# Nanobody substitutions at the helical face of a Lysobacter addiction module protein

Target, the Lysobacter addiction module protein (possibly one domain of it): MSYFNTLPNAADPHLLTAIIRTAKEECEHATWEELEPVLAEAWEDLRGADEPSWDLVVDEIQQASLATARNEPN

Starting nanobody, numbered sequentially along the chain: QVQLQESGGGSVQAGGSLKLSCAASGRGFRLDNVGWFRQAPGQDREFVATIIILGITDYADSVKGRFTISRDNAKNTGYLQMNSLKPEDTAVYYCAAFRKDAETGEVILDYWGQGTQVTVSS

A model of the two together, with the target as the first chain:
């Protein structure tokens, strides 16, 4: 049995949402610089072929993950 | 230098429970993706469970519903809760830190613990 056969097929969250939530949780105990390589590996492993590579999304993901002082709902 | 150290092994009767720990040490090392494997005498090493940093888990069919993998990022430690143990679960259990090659899909096991014995008697 491959441990990679259990990717969520019907479950939420979307990969982008999962990455951002993970980064927010892990940043309590690590810097972005420590986390980015492992998040990049997870993104590249799990993304669909039609989804952008890490290099194209990393800035948006970082911004969403580290925003702490914005006056935004949520 | 990175070290992984398993603990929590021992002997129990069938139906019992054990919780294994995998503590990682080493300056700057993060235990983000954890795997548990086991090897019984005279058999090949067998996959048991994985968890990746995103919280996604996978289990061997033989342990589904009985074993639960988790990690604690603050303690740099992975865990394997083993319930409803059977004699066939008897083995040396190893934790490993892994990553996956994004191009090939190959699992790369960077570091291994030394193993902890689990013995389940009838």
């Amino acid at each position: 049995m491959s441990y990679f056969n259990t990717l969520p097929n019907a479950a939420d969250p979307h990969l982008l949402t999962a990455i951002i939530r993970t980064a927010k949780e892990e940043c309590e105990h690590a810097t972005w610089e420590e986390l980015e390589p492992v998040l990049a590996e997870a993104w590249e492993d799990l993304r669909g072929a039609d989804e952008p590579s890490w290099d194209l999304v990393v800035d948006e993901i970082q911004q969403a993950s580290l925003a702490t002082a914005r006056n935004e709902p949520n | 230098q990175v070290q992984l150290q398993e603990s929590g092994g021992g002997s129990v009767q069938a139906g019992g429970s054990l919780k294994l720990s995998c503590a990682a040490s080493g300056r700057g090392f993060r235990l983000d993706n954890v795997g548990w494997f086991r090897q019984a005498p005279g058999q090949d090493r067998e996959f048991v469970a994985t968890i990746i940093i995103l919280g996604i888990t996978d289990y061997a069919d033989s342990v589904k519903g009985r074993f639960t993998i988790s990690r604690d990022n603050a303690k740099n430690t992975g865990y394997l809760q083993m319930n409803s143990l059977k004699p066939e679960d008897t083995a040396v259990y190893y934790c490993a830190a892994f990553r996956k090659d994004a191009e090939t899909g190959e699992v790369i096991l960077d570091y291994w613990g030394q193993g902890t014995q689990v013995t389940v008697s009838s």

The target site was mostly helical, with hydrophobic residues (I19, V38, A42) and acidic ones (E26, E41, D45) beside an N-terminal loop carrying Y3 and F4. All structures and binding outcomes were computed from models, not measured. The starting nanobody was the first lead, and substitutions were carried forward only when a design replaced the current lead.

## 1. CDR2 and CDR3

Applied to this binder, T50→Q, D58→K and R99→N were predicted to be highly detrimental. The original residues had only grazed target Y3, F4 and E41, so their contacts did not explain why no reliable complex emerged.

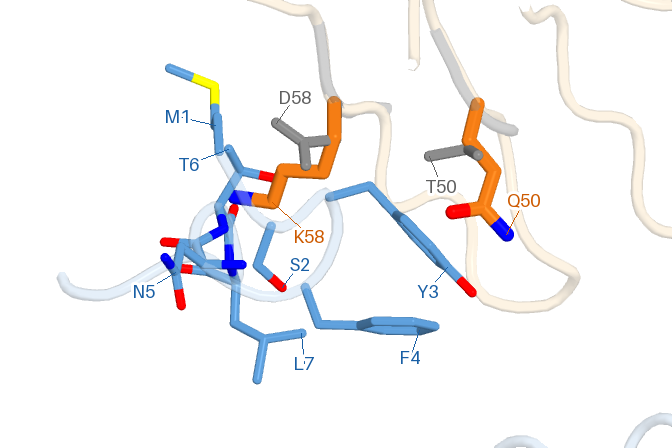
D58→K and T50→Q, overlaid on the earlier pose near target Y3 and F4, with old side chains gray, new ones orange and target residues blue. Only one of the repeated predictions is pictured each time, with dashes for its possible hydrogen bonds; the text follows the consensus of the predictions, so the two can differ.

## 2. CDR1 and CDR3

R30→T, D32→H and K100→S produced much weaker predicted binding. Binder R30 and K100 had formed salt bridges with target E26 and D45. Threonine and serine cannot replace those charges, which may explain the uncertain placement of the nanobody.

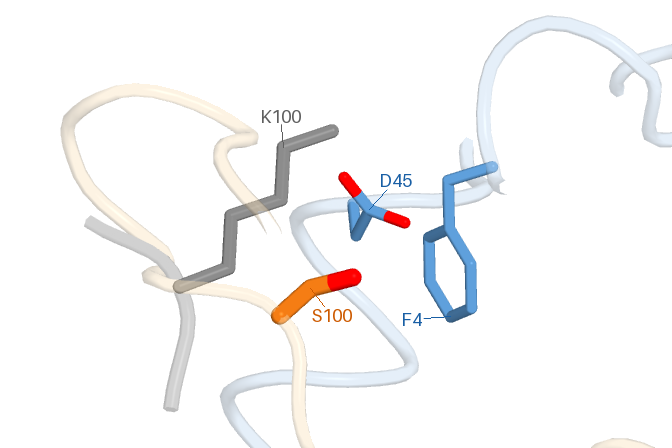
K100→S beside target F4 and D45.

## 3. CDR2 and CDR3

When I53→N, D58→Y and K100→H were applied, predicted binding fell sharply. Binder I53 had rested against target T22, E26, V38 and L39. Polar asparagine probably suited that largely nonpolar patch poorly, while mostly uncharged histidine was a doubtful partner for target D45.

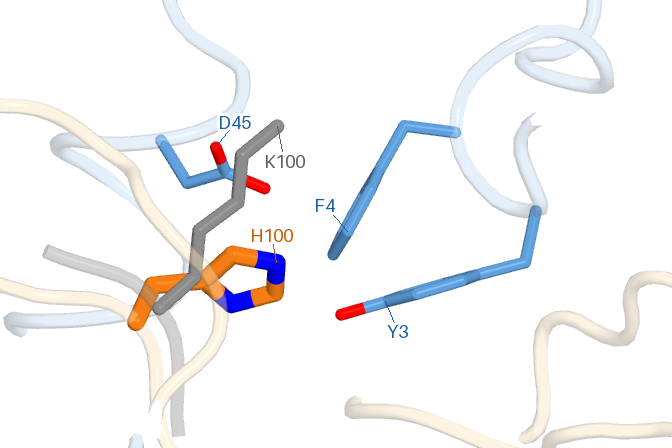
K100→H, overlaid on the earlier pose near target Y3, F4 and D45.

## 4. CDR1 and CDR2

The call for D32→K and Y59→D was that predicted binding was far down. Binder D32 had lain against target V38 and near the like charge of E26, while binder Y59 had no persistent contact. Charge reversal looked helpful, but the complex could not be modelled reliably, for reasons the contacts left open.

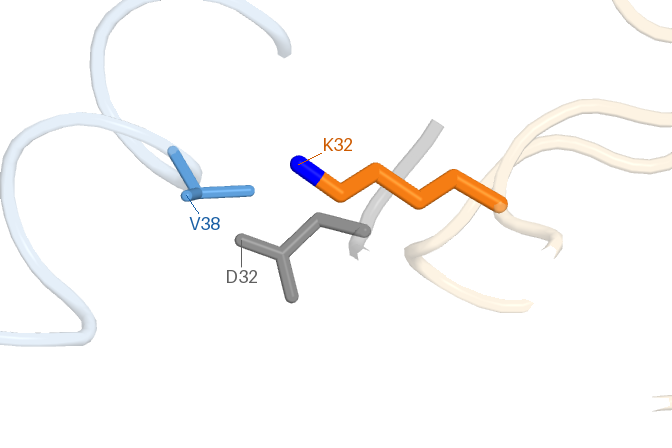
D32→K beside target V38.

## 5. CDR2 and CDR3

The sequence containing D58→N, F98→L and K100→R was predicted to bind much more loosely. Leucine removed the ring that had met target Y3. Arginine kept the charge that had paired with target D45, yet no dependable binding mode remained.

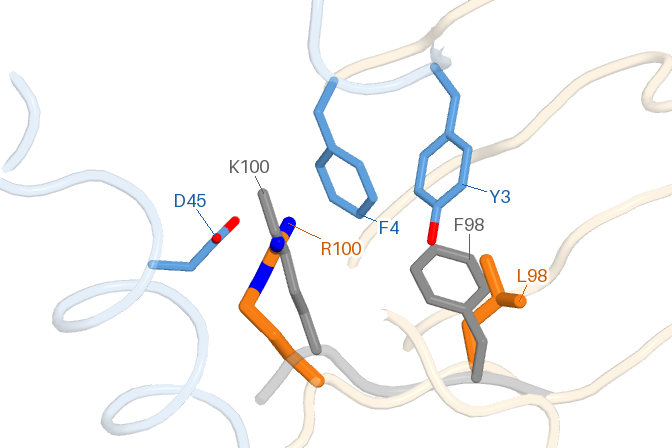
K100→R and F98→L, overlaid on the earlier pose near target Y3, F4 and D45.

## 6. CDR2 and CDR3

D58→T, Y59→R and F98→W probably left the binder holding the target far less tightly, according to the model. Among the replaced residues, only F98 had made firm contact, with target Y3. Tryptophan may have fitted poorly there, but its effect was not isolated.

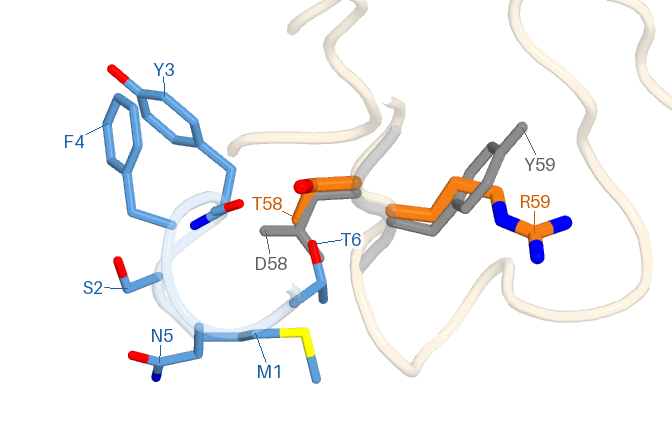
D58→T and Y59→R, overlaid on the earlier pose near target Y3, F4 and N5.

## 7. CDR2 and CDR3

G55→N, D58→N and K100→Y were predicted to harm binding severely. Tyrosine could not supply the salt bridge to target D45. Binder G55 had no lasting contact, although losing glycine can strain a turn.

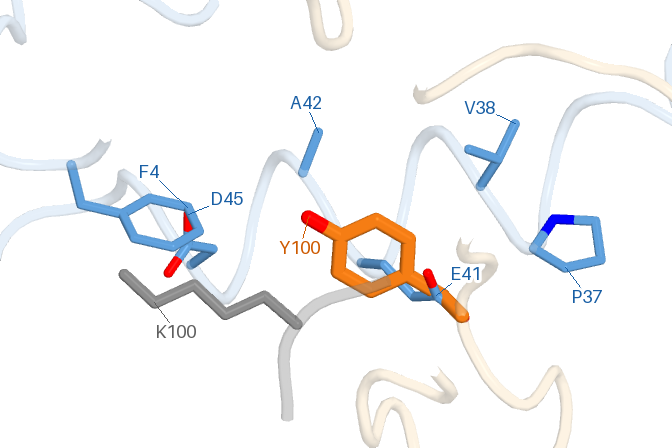
K100→Y, overlaid on the earlier pose near target E41, A42 and D45.

## 8. All three CDRs

N33→L, I53→N and R99→E yielded far weaker modelled binding. Binder N33 and R99 had brushed target V38 and E41, respectively. Glutamate may have repelled target E41, and asparagine again removed a hydrophobic side chain from the target V38 patch.

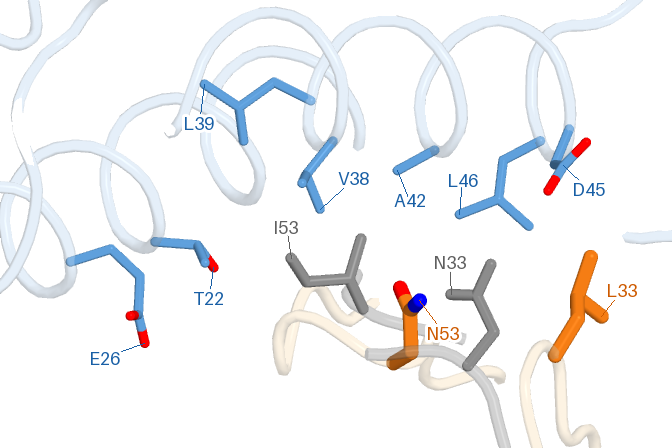
I53→N and N33→L beside target T22, V38 and L39.

## 9. CDR1 and CDR2

With D32→Y, I56→Y and Y59→L applied, predicted binding went up, and this design became the current lead. Binder I56 had only skimmed target L46, whereas the larger tyrosine settled against it. Neither Y32 nor L59 made steady contact.

The nanobody also shifted. Its I52 reached target L46, its R30 traded target A30 for closer contact with E26 and H29, and its I53 left target E26 and L39. Better hydrophobic contact plausibly helped, though no substitution was isolated. Removing the acid near target E26 was not a sufficient explanation, since designs 2 and 4 had also removed it.

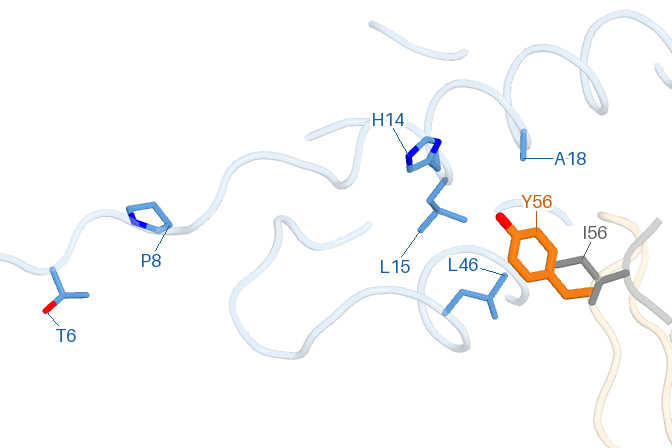
I56→Y beside target L15, A18 and L46.

## 10. CDR3

The verdict on R99→E and A102→G was a steep drop in predicted binding. In the current lead, R99 lay against target V38, and A102 against target A40 and E44. The substitutions brought negative charge to an acidic helix and removed a contacting methyl group; either could have unsettled the complex.

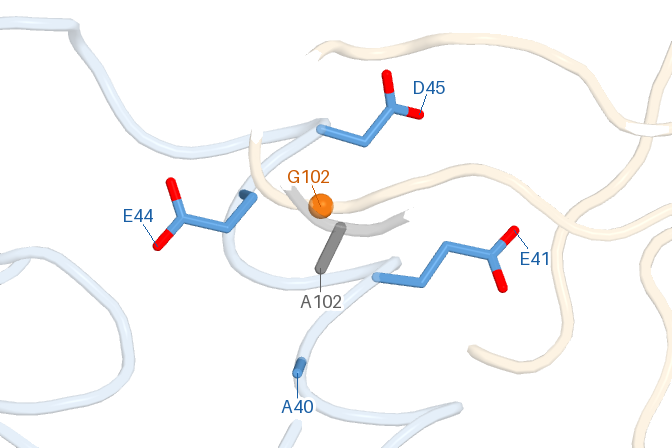
A102→G, overlaid on the earlier pose near target A40 and E44.

## 11. CDR2 and CDR3

The design carrying Y56→M and K100→E bound much more loosely in the prediction. Binder K100 had hydrogen-bonded to target E41 through a backbone contact and paired with D45, so glutamate probably introduced repulsion. Methionine also removed the ring resting on target L46.

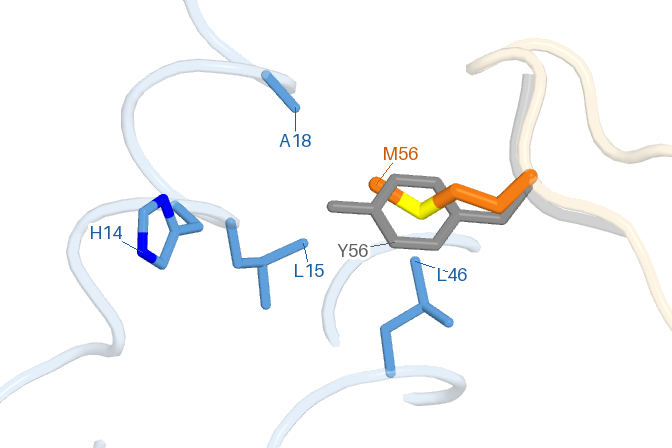
Y56→M, overlaid on the earlier pose near target L15, A18 and L46.

## 12. CDR1 and CDR2

L31→F, I53→A and Y56→R likely left binding far weaker, as modelled. Alanine gave up bulk against target T22 and V38, and arginine put a charge where tyrosine had met target L46. Binder L31 had made only glancing contacts.

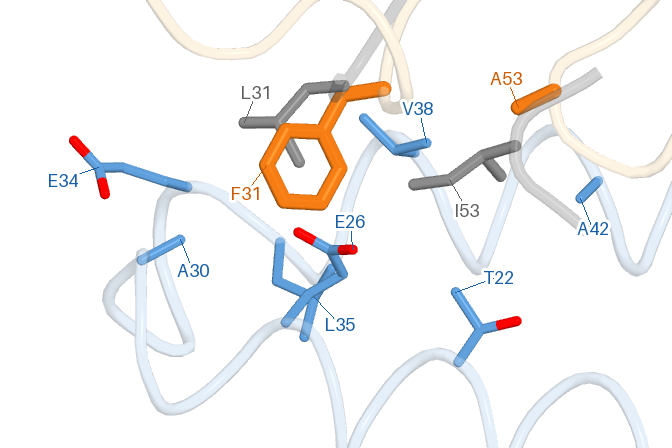
L31→F and I53→A beside target T22, E34 and V38.

## 13. CDR1 and CDR2

L31→V, I52→L and I53→T were predicted to be strongly detrimental, despite their modest chemistry. Binder I52 had contacted target L46, and binder I53 target T22 and V38. The lack of a credible complex suggested sensitivity to shape or polarity here.

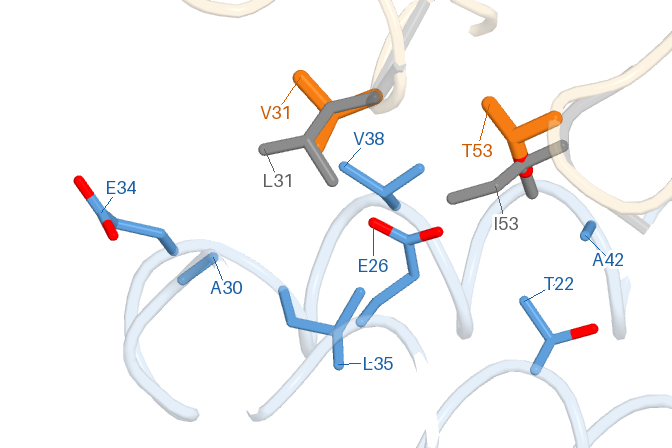
L31→V and I53→T, overlaid on the earlier pose near target T22, L35 and V38.

## 14. All three CDRs

N33→A, L54→H and K100→V resulted in much weaker computed binding. The side chains that hydrogen-bonded to target E41 (N33) and paired with target D45 (K100) were removed. Histidine also brought polarity to where leucine had nestled among target I19, T22 and A42.

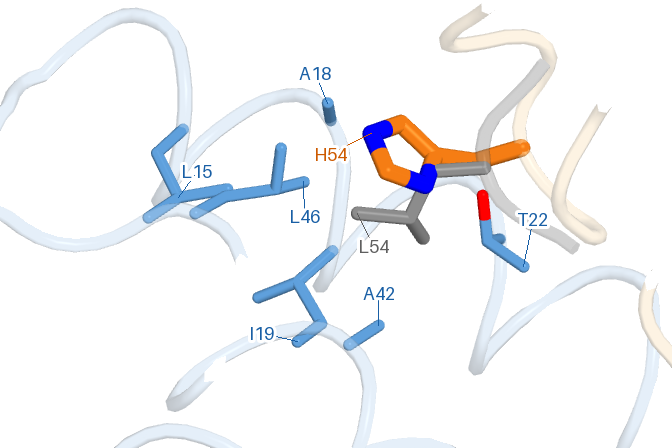
L54→H, overlaid on the earlier pose near target I19, T22 and A42.

## 15. CDR2 and CDR3

Once Y56→W and A102→K were applied, predicted binding rose, and this design became the current lead. Tryptophan kept the contact with target L46 and extended it to H14, L15 and A18, while lysine met target A40 and E44 as alanine had. Binder F37 gained target Y3 and F4, binder T50 gained target L7, and binder I52 left target L46. The broad indole ring seemed the likelier contributor, although the substitutions were not separated.

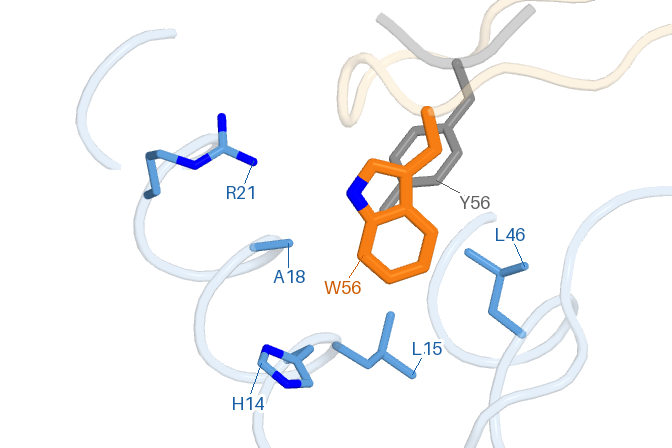
Y56→W beside target H14, L15, A18 and L46.

## 16. CDR3

For K102→A and E106→P, the prediction was that binding was sharply down. Binder K102 had contacted target A40 and E44, as alanine did in an earlier lead, and E106 had no stable contact. Proline may have distorted CDR3, but the contacts gave no explanation.

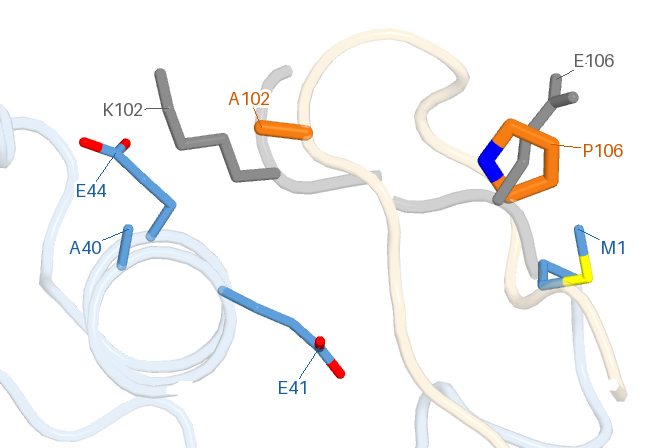
K102→A and E106→P, overlaid on the earlier pose near target A40, E41 and E44.

## 17. All three CDRs

The sequence with L31→T, L54→N and K100→M was expected to bind far more loosely. Binder L31 had leaned on target E34, and binder L54 had sat among target A18, I19, T22 and A42. Both became polar, and methionine could not pair with target D45, which together may explain why no clear binding mode remained.

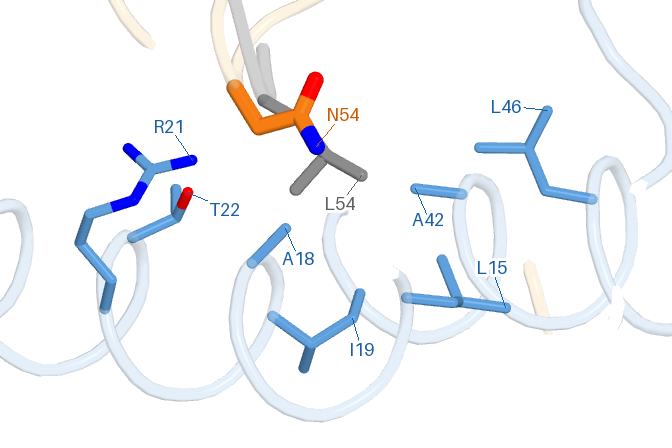
L54→N, overlaid on the earlier pose near target A18, I19, T22 and A42.

## 18. CDR2 and CDR3

W56→I and K102→A probably left the binder less tightly bound, by the model's estimate. Isoleucine lost target H14, L15 and A18 and only grazed L46, while alanine retained target A40 and E44. The nanobody shifted, and its F37 and T50 lost hold of the target's N-terminal loop. These changes pointed to position 56, without isolating it.

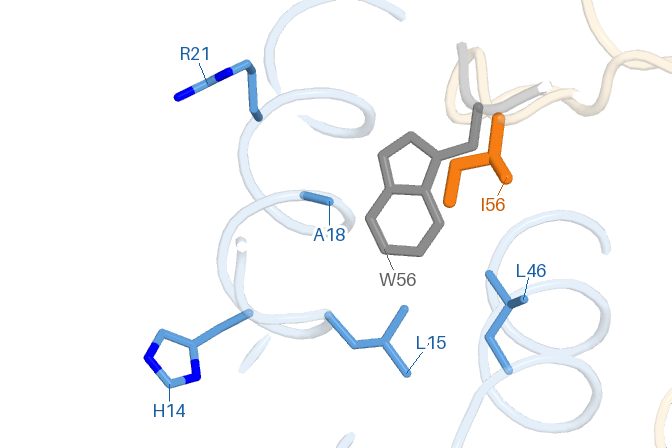
W56→I beside target H14, L15, A18 and L46.

## Final design and what the predictions favored

Design 15 was the best overall, carrying D32→Y, I56→W, Y59→L and A102→K relative to the start. It was predicted to bind far better than the starting nanobody, with moderate confidence in its interface.

Final sequence: QVQLQESGGGSVQAGGSLKLSCAASGRGFRLYNVGWFRQAPGQDREFVATIIILGWTDLADSVKGRFTISRDNAKNTGYLQMNSLKPEDTAVYYCAAFRKDKETGEVILDYWGQGTQVTVSS

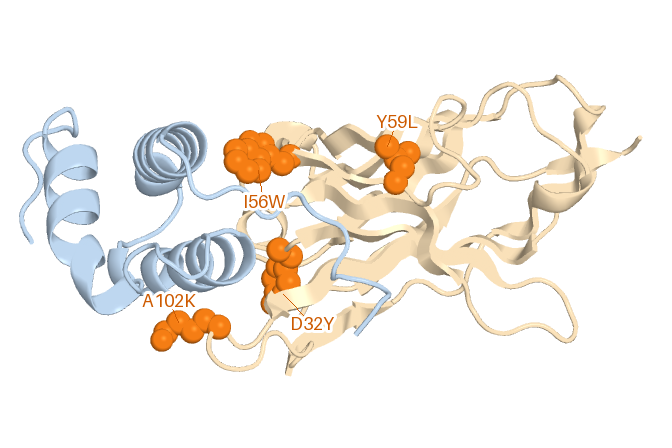
The final complex, with the target pale blue, the binder pale orange and side chains differing from the start as orange spheres.

The predictions favored a hydrophobic CDR2 against the target helices: I53 on target T22 and V38, L54 among target A18, I19, T22 and A42, and a large aromatic at position 56 spanning target H14, L15, A18 and L46. Binder F37, F98 and V107 gathered around target F4, while binder T50, I52 and D58 met target L7.

Around this core, the models favored basic side chains facing the target's acids: binder R27 with E34, R30 with E26, R99 with E41 and K100 with D45. Binder N33 added a hydrogen bond to target E41.

The predictions argued against smaller or polar residues at binder position 53, polar ones at 54, acids at 99, any tested replacement of K100, and proline at 106. Because every design combined substitutions, each of these preferences remained an inference.